# Minibinder designs against Rhodococcus 4-hydroxybenzoyl-CoA thioesterase

Target sequence: MGQQAFTYEIQVRWGDSDRLGHVNNTRFMEYMQEARIAFLTTELRAAGAQPGAMVVRKMDVEFLRPVTDASGPLTIDVSVLHVGNSSYTIRHVVTNRDGVHCATGDALLVAFDVKTERSRPLSEAERDGLEKYLAPVTTG

Starting binder: GELHVEAEKIDAEFGAGDSFSLSVEPDGNRVFITVRLNLNGETYEPPFTYVLDSPEAARRAAARVRVRITVDGETVEIPFFDQ

In silico complex, binder last:
């Protein structure tokens, strides 16, 4: 059963690794943000949405495998776990060049109106764009 | 107004089975920020609470949180910002 995911490629730079070639796992959060920004600007804009102001309220990252500069390019698959009225949850799945699952990160984002400085409802275009990537509901 | 949160763990690295959690919650005139690091079976979870002049100031600050994490001598900034 296929799920729709936005796929983004990350090149691991030599400067991202230590003297043993290992990438500090804190870098995964930067990689995930890069993929998330690419997803929002590419796919929501293609659906007619303006990306707008989006803020992260919660983020949870689990590290499963180390990454080295030889593990690249990394693939980050971005999917949507939930779409609320003003918020949504994005999952980032990181795999290395061999297809091994290295990390998973989930981020809860809230749409903001920069003038009122309050959360705002997602627009129809934003909702439609996110729902194209909505992962299947899991029980339990 | 940006909020700058710094968390440092000099003698640890993230490895398999480790995790990181962040939450930012404005409530009234306060912003509660939780940074949790689970490293080698141990949990480090310093709480951060900021008091702002108004609920509007708290919401504004919560949208502009910058988290700096230093692990094993390497510092990474995790940007949480609007686009």
């Amino acid at each position: 059963m296929g799920q729709q995911a936005f796929t983004y490629e990350i090149q691991v730079r030599w400067g991202d690794s230590d003297r043993l070639g290992h990438v500090n796992n804190t870098r995964f959060m930067e990689y995930m943000q890069e993929a998330r920004i690419a997803f929002l600007t590419t796919e929501l804009r293609a659906a007619g949405a303006q990306p707008g102001a989006m803020v992260v309220r919660k983020m949870d990252v689990e590290f499963l495998r180390p990454v080295t500069d030889a593990s690249g390019p990394l693939t980050i698959d971005v999917s949507v776990l939930h779409v609320g009225n003003s918020s949504y949850t994005i999952r980032h799945v990181v795999t290395n060049r061999d297809g091994v699952h290295c990390a998973t990160g989930d981020a809860l984002l809230v749409a903001f109106d920069v003038k009122t400085e309050r959360s705002r409802p997602l627009s129809e275009a934003e909702r439609d764009g996110l729902e194209k990537y909505l992962a299947p509901v899991t029980t339990g | 107004g940006e909020l700058h949160v710094e968390a440092e763990k000099i003698d640890a690295e993230f490895g398999a089975g480790d995790s990181f959690s962040l939450s930012v919650e404005p409530d009234g005139n306060r912003v509660f920020i939780t940074v949790r690091l689970n490293l080698n079976g141990e949990t480090y979870e310093p709480p951060f609470t900021y008091v702002l002049d108004s609920p509007e100031a708290a919401r504004r600050a919560a949208a502009r949180v910058r988290v700096r994490i230093t692990v094993d001598g390497e510092t990474v900034e995790i940007p949480f910002f609007d686009q």

All structures were computer models, and their effects on binding were predicted rather than measured.

## 1. p.Ser19Asp and p.Arg60Lys

Predicted affinity for the p.Ser19Asp, p.Arg60Lys variant fell far below that of the starting binder, which remained the reference. No reliable pose emerged. Binder Ser19, on strand 2, had lain near target Glu62, so an aspartate there may have been repelled. On helix 1, binder Arg60 had formed a salt bridge with target Glu117, which the shorter lysine may have reproduced poorly.

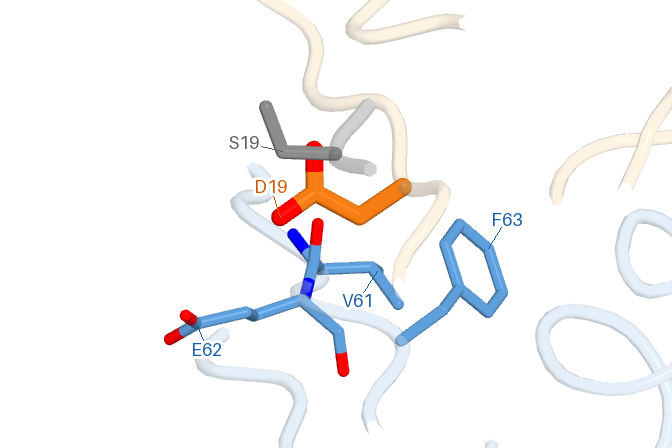
p.Ser19Asp laid onto the earlier pose near target Val61, Glu62 and Phe63, with the old side chain gray, the new one orange and target residues blue. Dashes in these pictures mark polar contacts in a single prediction; the text goes by what most predictions agree on, which may be fewer bonds.

## 2. p.Ala16Pro and p.Ser19Arg

In terms of predicted binding, p.Ala16Pro with p.Ser19Arg was an improvement, and this design became the reference. Binder Arg19 formed salt bridges with target Asp60 and Glu62, where serine had made only glancing contact. Loop residue Pro16, like alanine, merely brushed target Phe63 and Leu64. Charge pairing was the likelier explanation, although the mutations were not tested separately.

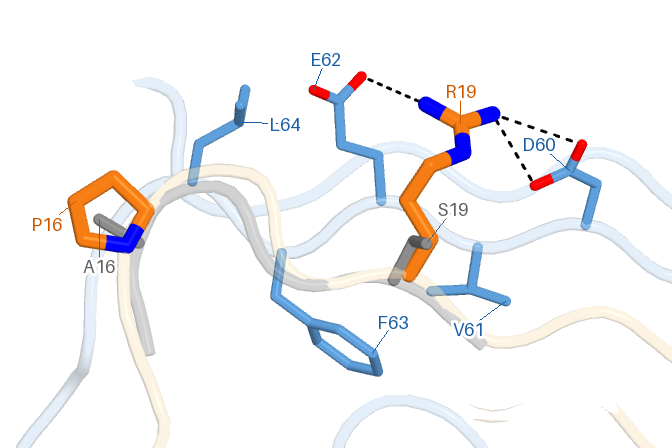
p.Ser19Arg and p.Ala16Pro beside target Asp60 through Leu64.

## 3. p.Glu56Arg, p.Arg59Asn and p.Arg60Ser

With p.Glu56Arg, p.Arg59Asn and p.Arg60Ser, modelled affinity was sharply lowered, and the reference stood. This reworking of helix 1 yielded no dependable pose. Binder Glu56 had only grazed target Glu117, whereas Arg59 had rested against target Arg118 despite their shared charge, and Arg60 had paired with Glu117. Shortening both arginines plausibly cost more than any relief from repulsion could repay.

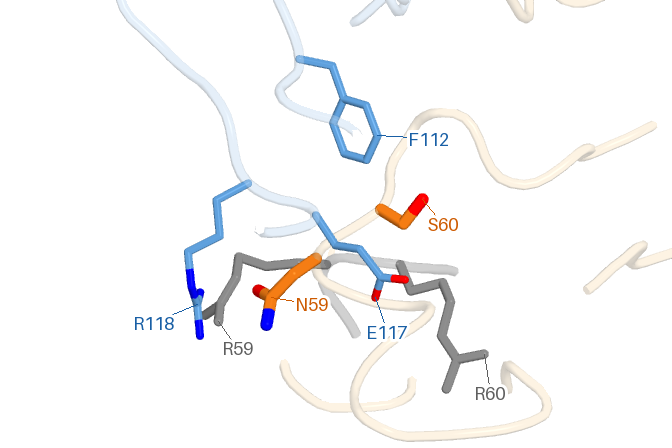
p.Arg59Asn and p.Arg60Ser with target Phe112, Glu117 and Arg118.

## 4. p.Leu22Phe and p.Ile69Thr

Together, p.Leu22Phe and p.Ile69Thr were expected to lower affinity greatly, so neither was kept. Binder Phe22 retained the backbone hydrogen bond to target Met59 and added packing against Val56 and Met59. On strand 6, however, Thr69 lost isoleucine's light contact with target Thr26 and Met29. Nearby, binder Val71 lost its hydrogen bond to target Asn24, and Glu74 its salt bridge to Arg27. The bulkier ring or the more polar threonine may have unsettled this edge of the interface.

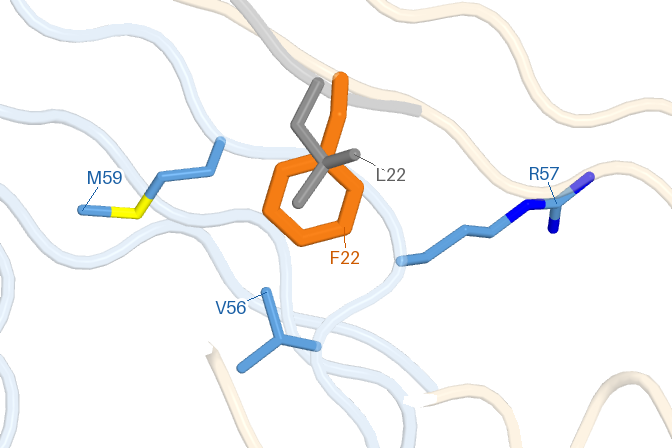
p.Leu22Phe with target Val56, Arg57 and Met59.

## 5. p.Ile69Val, p.Phe80Met and p.Asp82Glu

As for p.Ile69Val, p.Phe80Met and p.Asp82Glu, the binder was predicted to bind about as well as before, leaving the reference unchanged. Binder Val69 still skimmed target Thr26, and Met80 preserved phenylalanine's packing and backbone bond with target Val56. Glu82 kept the backbone bond to target Met54 and added a salt bridge with Arg36. Lost contacts between helix 1 and target Arg57 and Arg118 may have offset that gain.

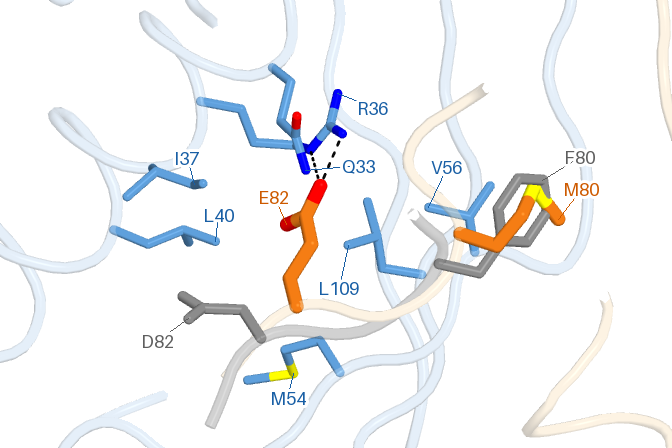
p.Asp82Glu and p.Phe80Met with target residues including Arg36, Met54 and Val56.

## 6. p.Val24Thr and p.Ile69His

Predicted affinity for the p.Val24Thr, p.Ile69His variant went down, and the reference was retained. Binder Thr24 maintained strand 2's backbone bond to target Arg57, while His69 pressed closer to target Thr26 than isoleucine had. Elsewhere, packing against target Val61 and Phe112 disappeared. Both mutations made hydrophobic positions more polar, which may have disturbed how the binder sat.

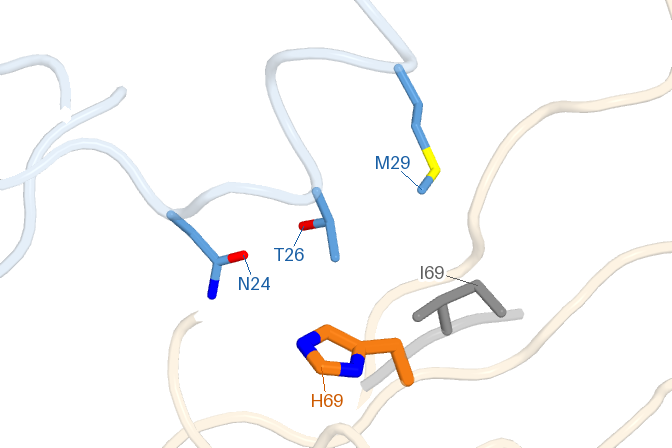
p.Ile69His with target Asn24, Thr26 and Met29.

## 7. p.Ser21Arg, p.Leu22Ile and p.Phe80Met

For modelled binding, p.Ser21Arg, p.Leu22Ile and p.Phe80Met were a step forward, and all three entered the reference. Binder Arg21 turned serine's marginal contact with target Asp60 into packing and a salt bridge, although Arg19 lost its bridge to target Glu62. Ile22 and Met80 kept their predecessors' backbone bonds to target Met59 and Val56, respectively. Another positive charge probably suited this acidic strand, and β-branched isoleucine may have steadied the binder's own strand.

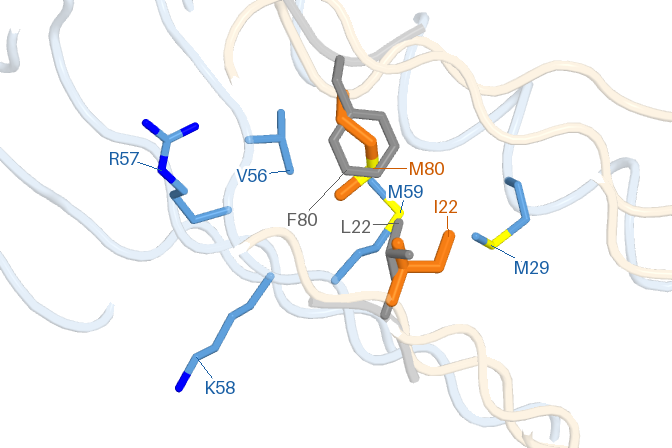
p.Phe80Met and p.Leu22Ile with target Met29 and Val56 through Met59.

## 8. p.Ile69Val and p.Phe81Val

With p.Ile69Val and p.Phe81Val, computed affinity was lowered, and the reference held. Binder Val69 packed more closely against target Thr26. Val81 gained a backbone hydrogen bond to target Gln33, where phenylalanine had lain loosely over Gln33 and Met54 through Val56. Meanwhile, binder Phe14 and Val71 lost contacts with target Asn24. Because Val69 had appeared in the neutral design 5, losing the ring at 81 was the more likely cause.

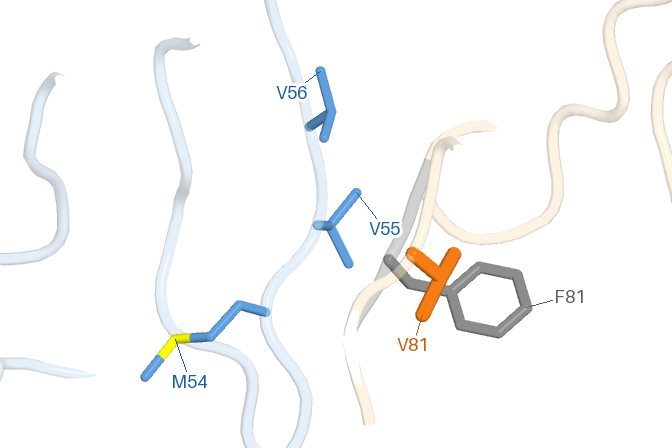
p.Phe81Val with target Met54, Val55 and Val56.

## 9. p.Phe14Leu and p.Arg21Ser

The pair p.Phe14Leu and p.Arg21Ser was expected to reduce affinity and was not carried forward. In the binder's loop, Leu14 packed against target Phe63 instead of Asn24 and Asn25, which phenylalanine had covered. Ser21 still touched target Asp60 but could not form a salt bridge. The result was consistent with a preference for arginine at 21, though the smaller side chain at 14 could also have been responsible.

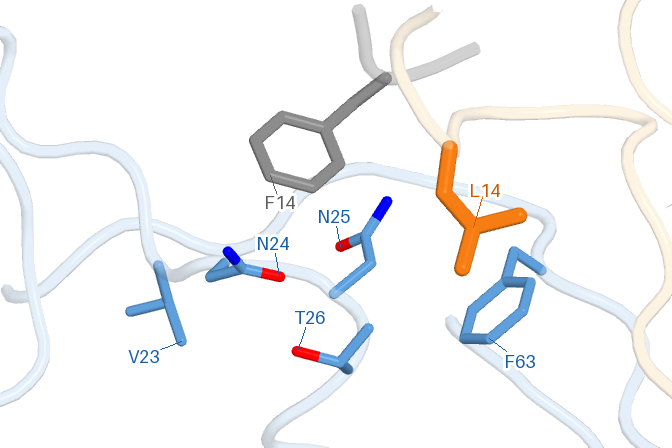
p.Phe14Leu with target Val23 through Thr26 and Phe63.

## 10. p.Gly17Asn, p.Glu56Lys and p.Arg60Glu

As for p.Gly17Asn, p.Glu56Lys and p.Arg60Glu, the binder ended up with much weaker predicted binding, and the reference stayed. Binder Asn17 kept glycine's backbone bond to target Phe63, and Lys56, like glutamate, made little contact with target Glu117. Binder Glu60 replaced the salt bridge to Glu117 with a close approach of two negative charges. That repulsion was the most evident liability.

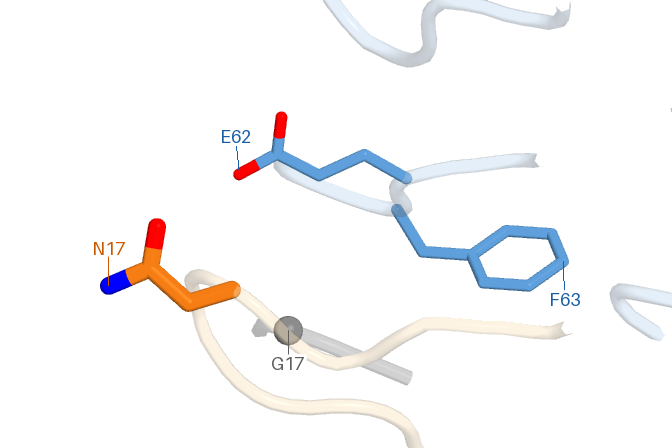
p.Gly17Asn with target Glu62 and Phe63.

## 11. p.Val76Tyr and p.Gln83Tyr

Predicted affinity for the p.Val76Tyr, p.Gln83Tyr variant dropped, so the reference was unchanged. On strand 7, binder Val76 had fitted against Thr26 and Glu30 of a target helix; tyrosine contacted Asn24, Thr26 and Arg27 instead. Terminal Tyr83, like glutamine, hardly engaged the target. Binder Phe14 lost its contact with target Asn24, and Phe20 with Thr26, suggesting that the large ring at 76 crowded them.

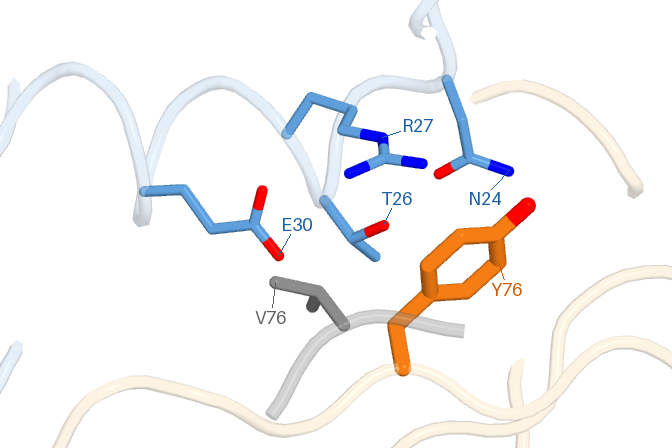
p.Val76Tyr with target Asn24, Thr26, Arg27 and Glu30.

## 12. p.Ile22Leu and p.Glu74Asp

In terms of predicted binding, p.Ile22Leu with p.Glu74Asp was a step backward from the reference, and both were dropped. Binder Leu22 kept the backbone bond to target Met59 and added packing there. On strand 7, Asp74 lost glutamate's salt bridge to target Arg27 and most of its contact with Asn24. Aspartate had the same charge but apparently too little reach.

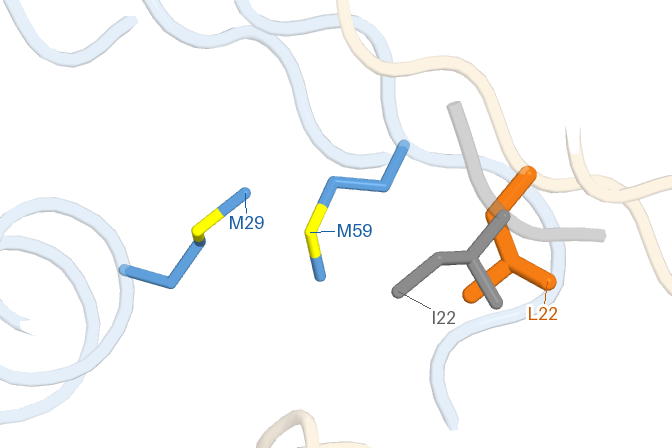
p.Ile22Leu with target Met29 and Met59.

## 13. p.Ala62Pro and p.Phe81His

With p.Ala62Pro and p.Phe81His, modelled affinity was greatly lowered, and the reference stood. Binder Ala62 had made a backbone hydrogen bond to target Arg57. Proline lost it and, being poorly suited to helices, may have distorted helix 1. Binder His81 gained a backbone bond to target Gln33 and packing against Val55, but as in design 8, extra contact here came with a worse prediction.

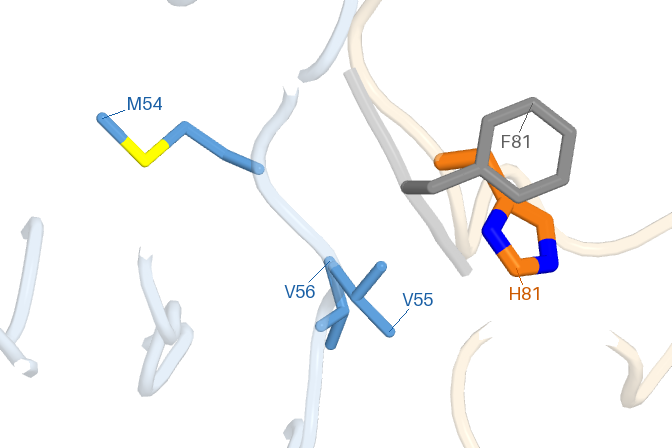
p.Phe81His with target Met54, Val55 and Val56.

## 14. p.Arg19Ala and p.Phe20Tyr

Introducing p.Arg19Ala and p.Phe20Tyr was expected to lower affinity, and neither was retained. Binder Ala19 gave up the salt bridge to target Asp60 and the packing against Glu62. Tyr20 kept phenylalanine's backbone bond to target Val61 and its contacts with Thr26 and Phe63, but lost Met29. Either the missing charge or a hydroxyl in this largely nonpolar patch could have explained the decline.

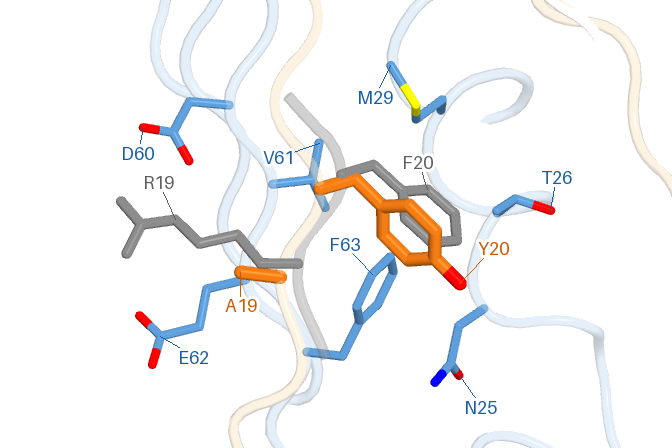
p.Phe20Tyr and p.Arg19Ala with target residues including Thr26, Met29, Asp60, Glu62 and Phe63.

## 15. p.Phe14Met, p.Phe20Asn and p.Glu56Pro

As for p.Phe14Met, p.Phe20Asn and p.Glu56Pro, the binder was predicted to bind far worse, and the reference remained. The complex could not be modelled with confidence. Binder Phe14 had covered target Asn24 and Asn25, and Phe20 had contacted Thr26, Met29 and Phe63. Removing both rings probably stripped away important packing, while proline in place of the peripheral Glu56 may have disturbed helix 1.

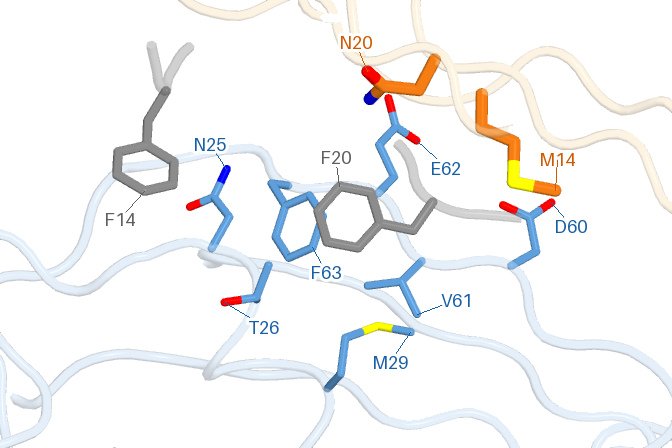
p.Phe20Asn and p.Phe14Met laid onto the earlier pose, with target residues including Asn25, Thr26, Met29 and Phe63.

## 16. p.Glu56Arg and p.Asp82Gln

Predicted affinity for the p.Glu56Arg, p.Asp82Gln variant went up, making it the new reference. Binder Arg56 hydrogen-bonded to the backbone of target Lys115 and packed against Thr116, while Arg59 gained contacts with Thr116 and Glu117. Gln82 kept the backbone bond to target Met54, trading aspartate's Arg36 salt bridge and Ile37 contact for packing against Leu40. Arg56 had also appeared in design 3, so any benefit may have depended on keeping the binder's Arg59 and Arg60.

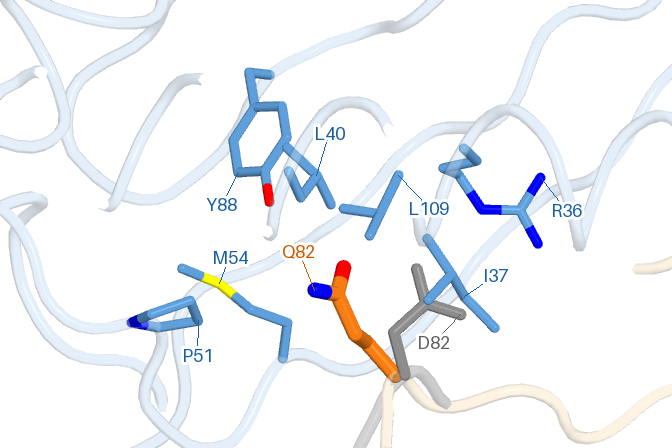
p.Asp82Gln with target residues including Arg36, Ile37, Leu40 and Met54.

## What the predictions favored

Design 16 was the best overall, with a confidently modelled interface and far better predicted binding than the start. It carried p.Ala16Pro, p.Ser19Arg, p.Ser21Arg, p.Leu22Ile, p.Glu56Arg, p.Phe80Met and p.Asp82Gln.

Final binder: GELHVEAEKIDAEFGPGDRFRISVEPDGNRVFITVRLNLNGETYEPPFTYVLDSPRAARRAAARVRVRITVDGETVEIPMFQQ

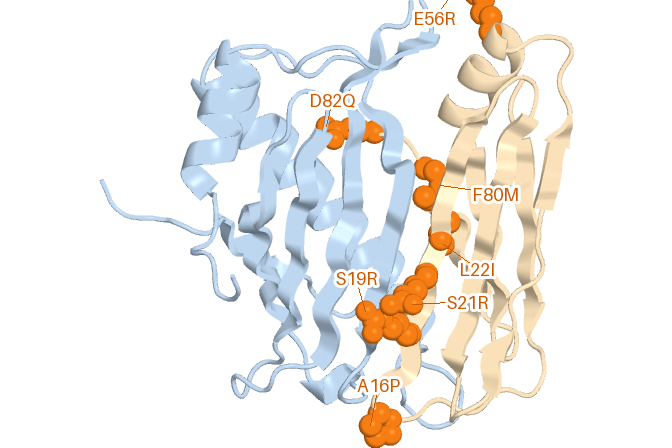
The final complex, with the target pale blue, the binder pale orange and side chains that differ from the start as orange spheres.

Every design combined mutations, so preferences at single positions remained inferences. The predictions favored backbone pairing of binder strand 2 with target Arg57, Met59, Val61 and Phe63, and of binder residues 80 and 82 with target Val56 and Met54. They also favored arginines at binder positions 19 and 21 facing target Asp60 and Glu62, and at 56, 59 and 60 along target Lys115 through Arg118, with Arg60 bridging to Glu117.

Around target Asn24 through Glu30, the preferred binder side chains were phenylalanine at 14 and 20, compact valine at 76, and glutamate at 74, long enough to reach target Arg27. The best design also had isoleucine at 22, methionine at 80 against target Val56 and Met59, and glutamine at 82 against target Leu40.

The predictions argued against acidic residues at binder positions 19 and 60, any of the tested replacements for Arg60 or Phe81, aromatic bulk at 22 or 76, polar residues at 69, and proline in helix 1.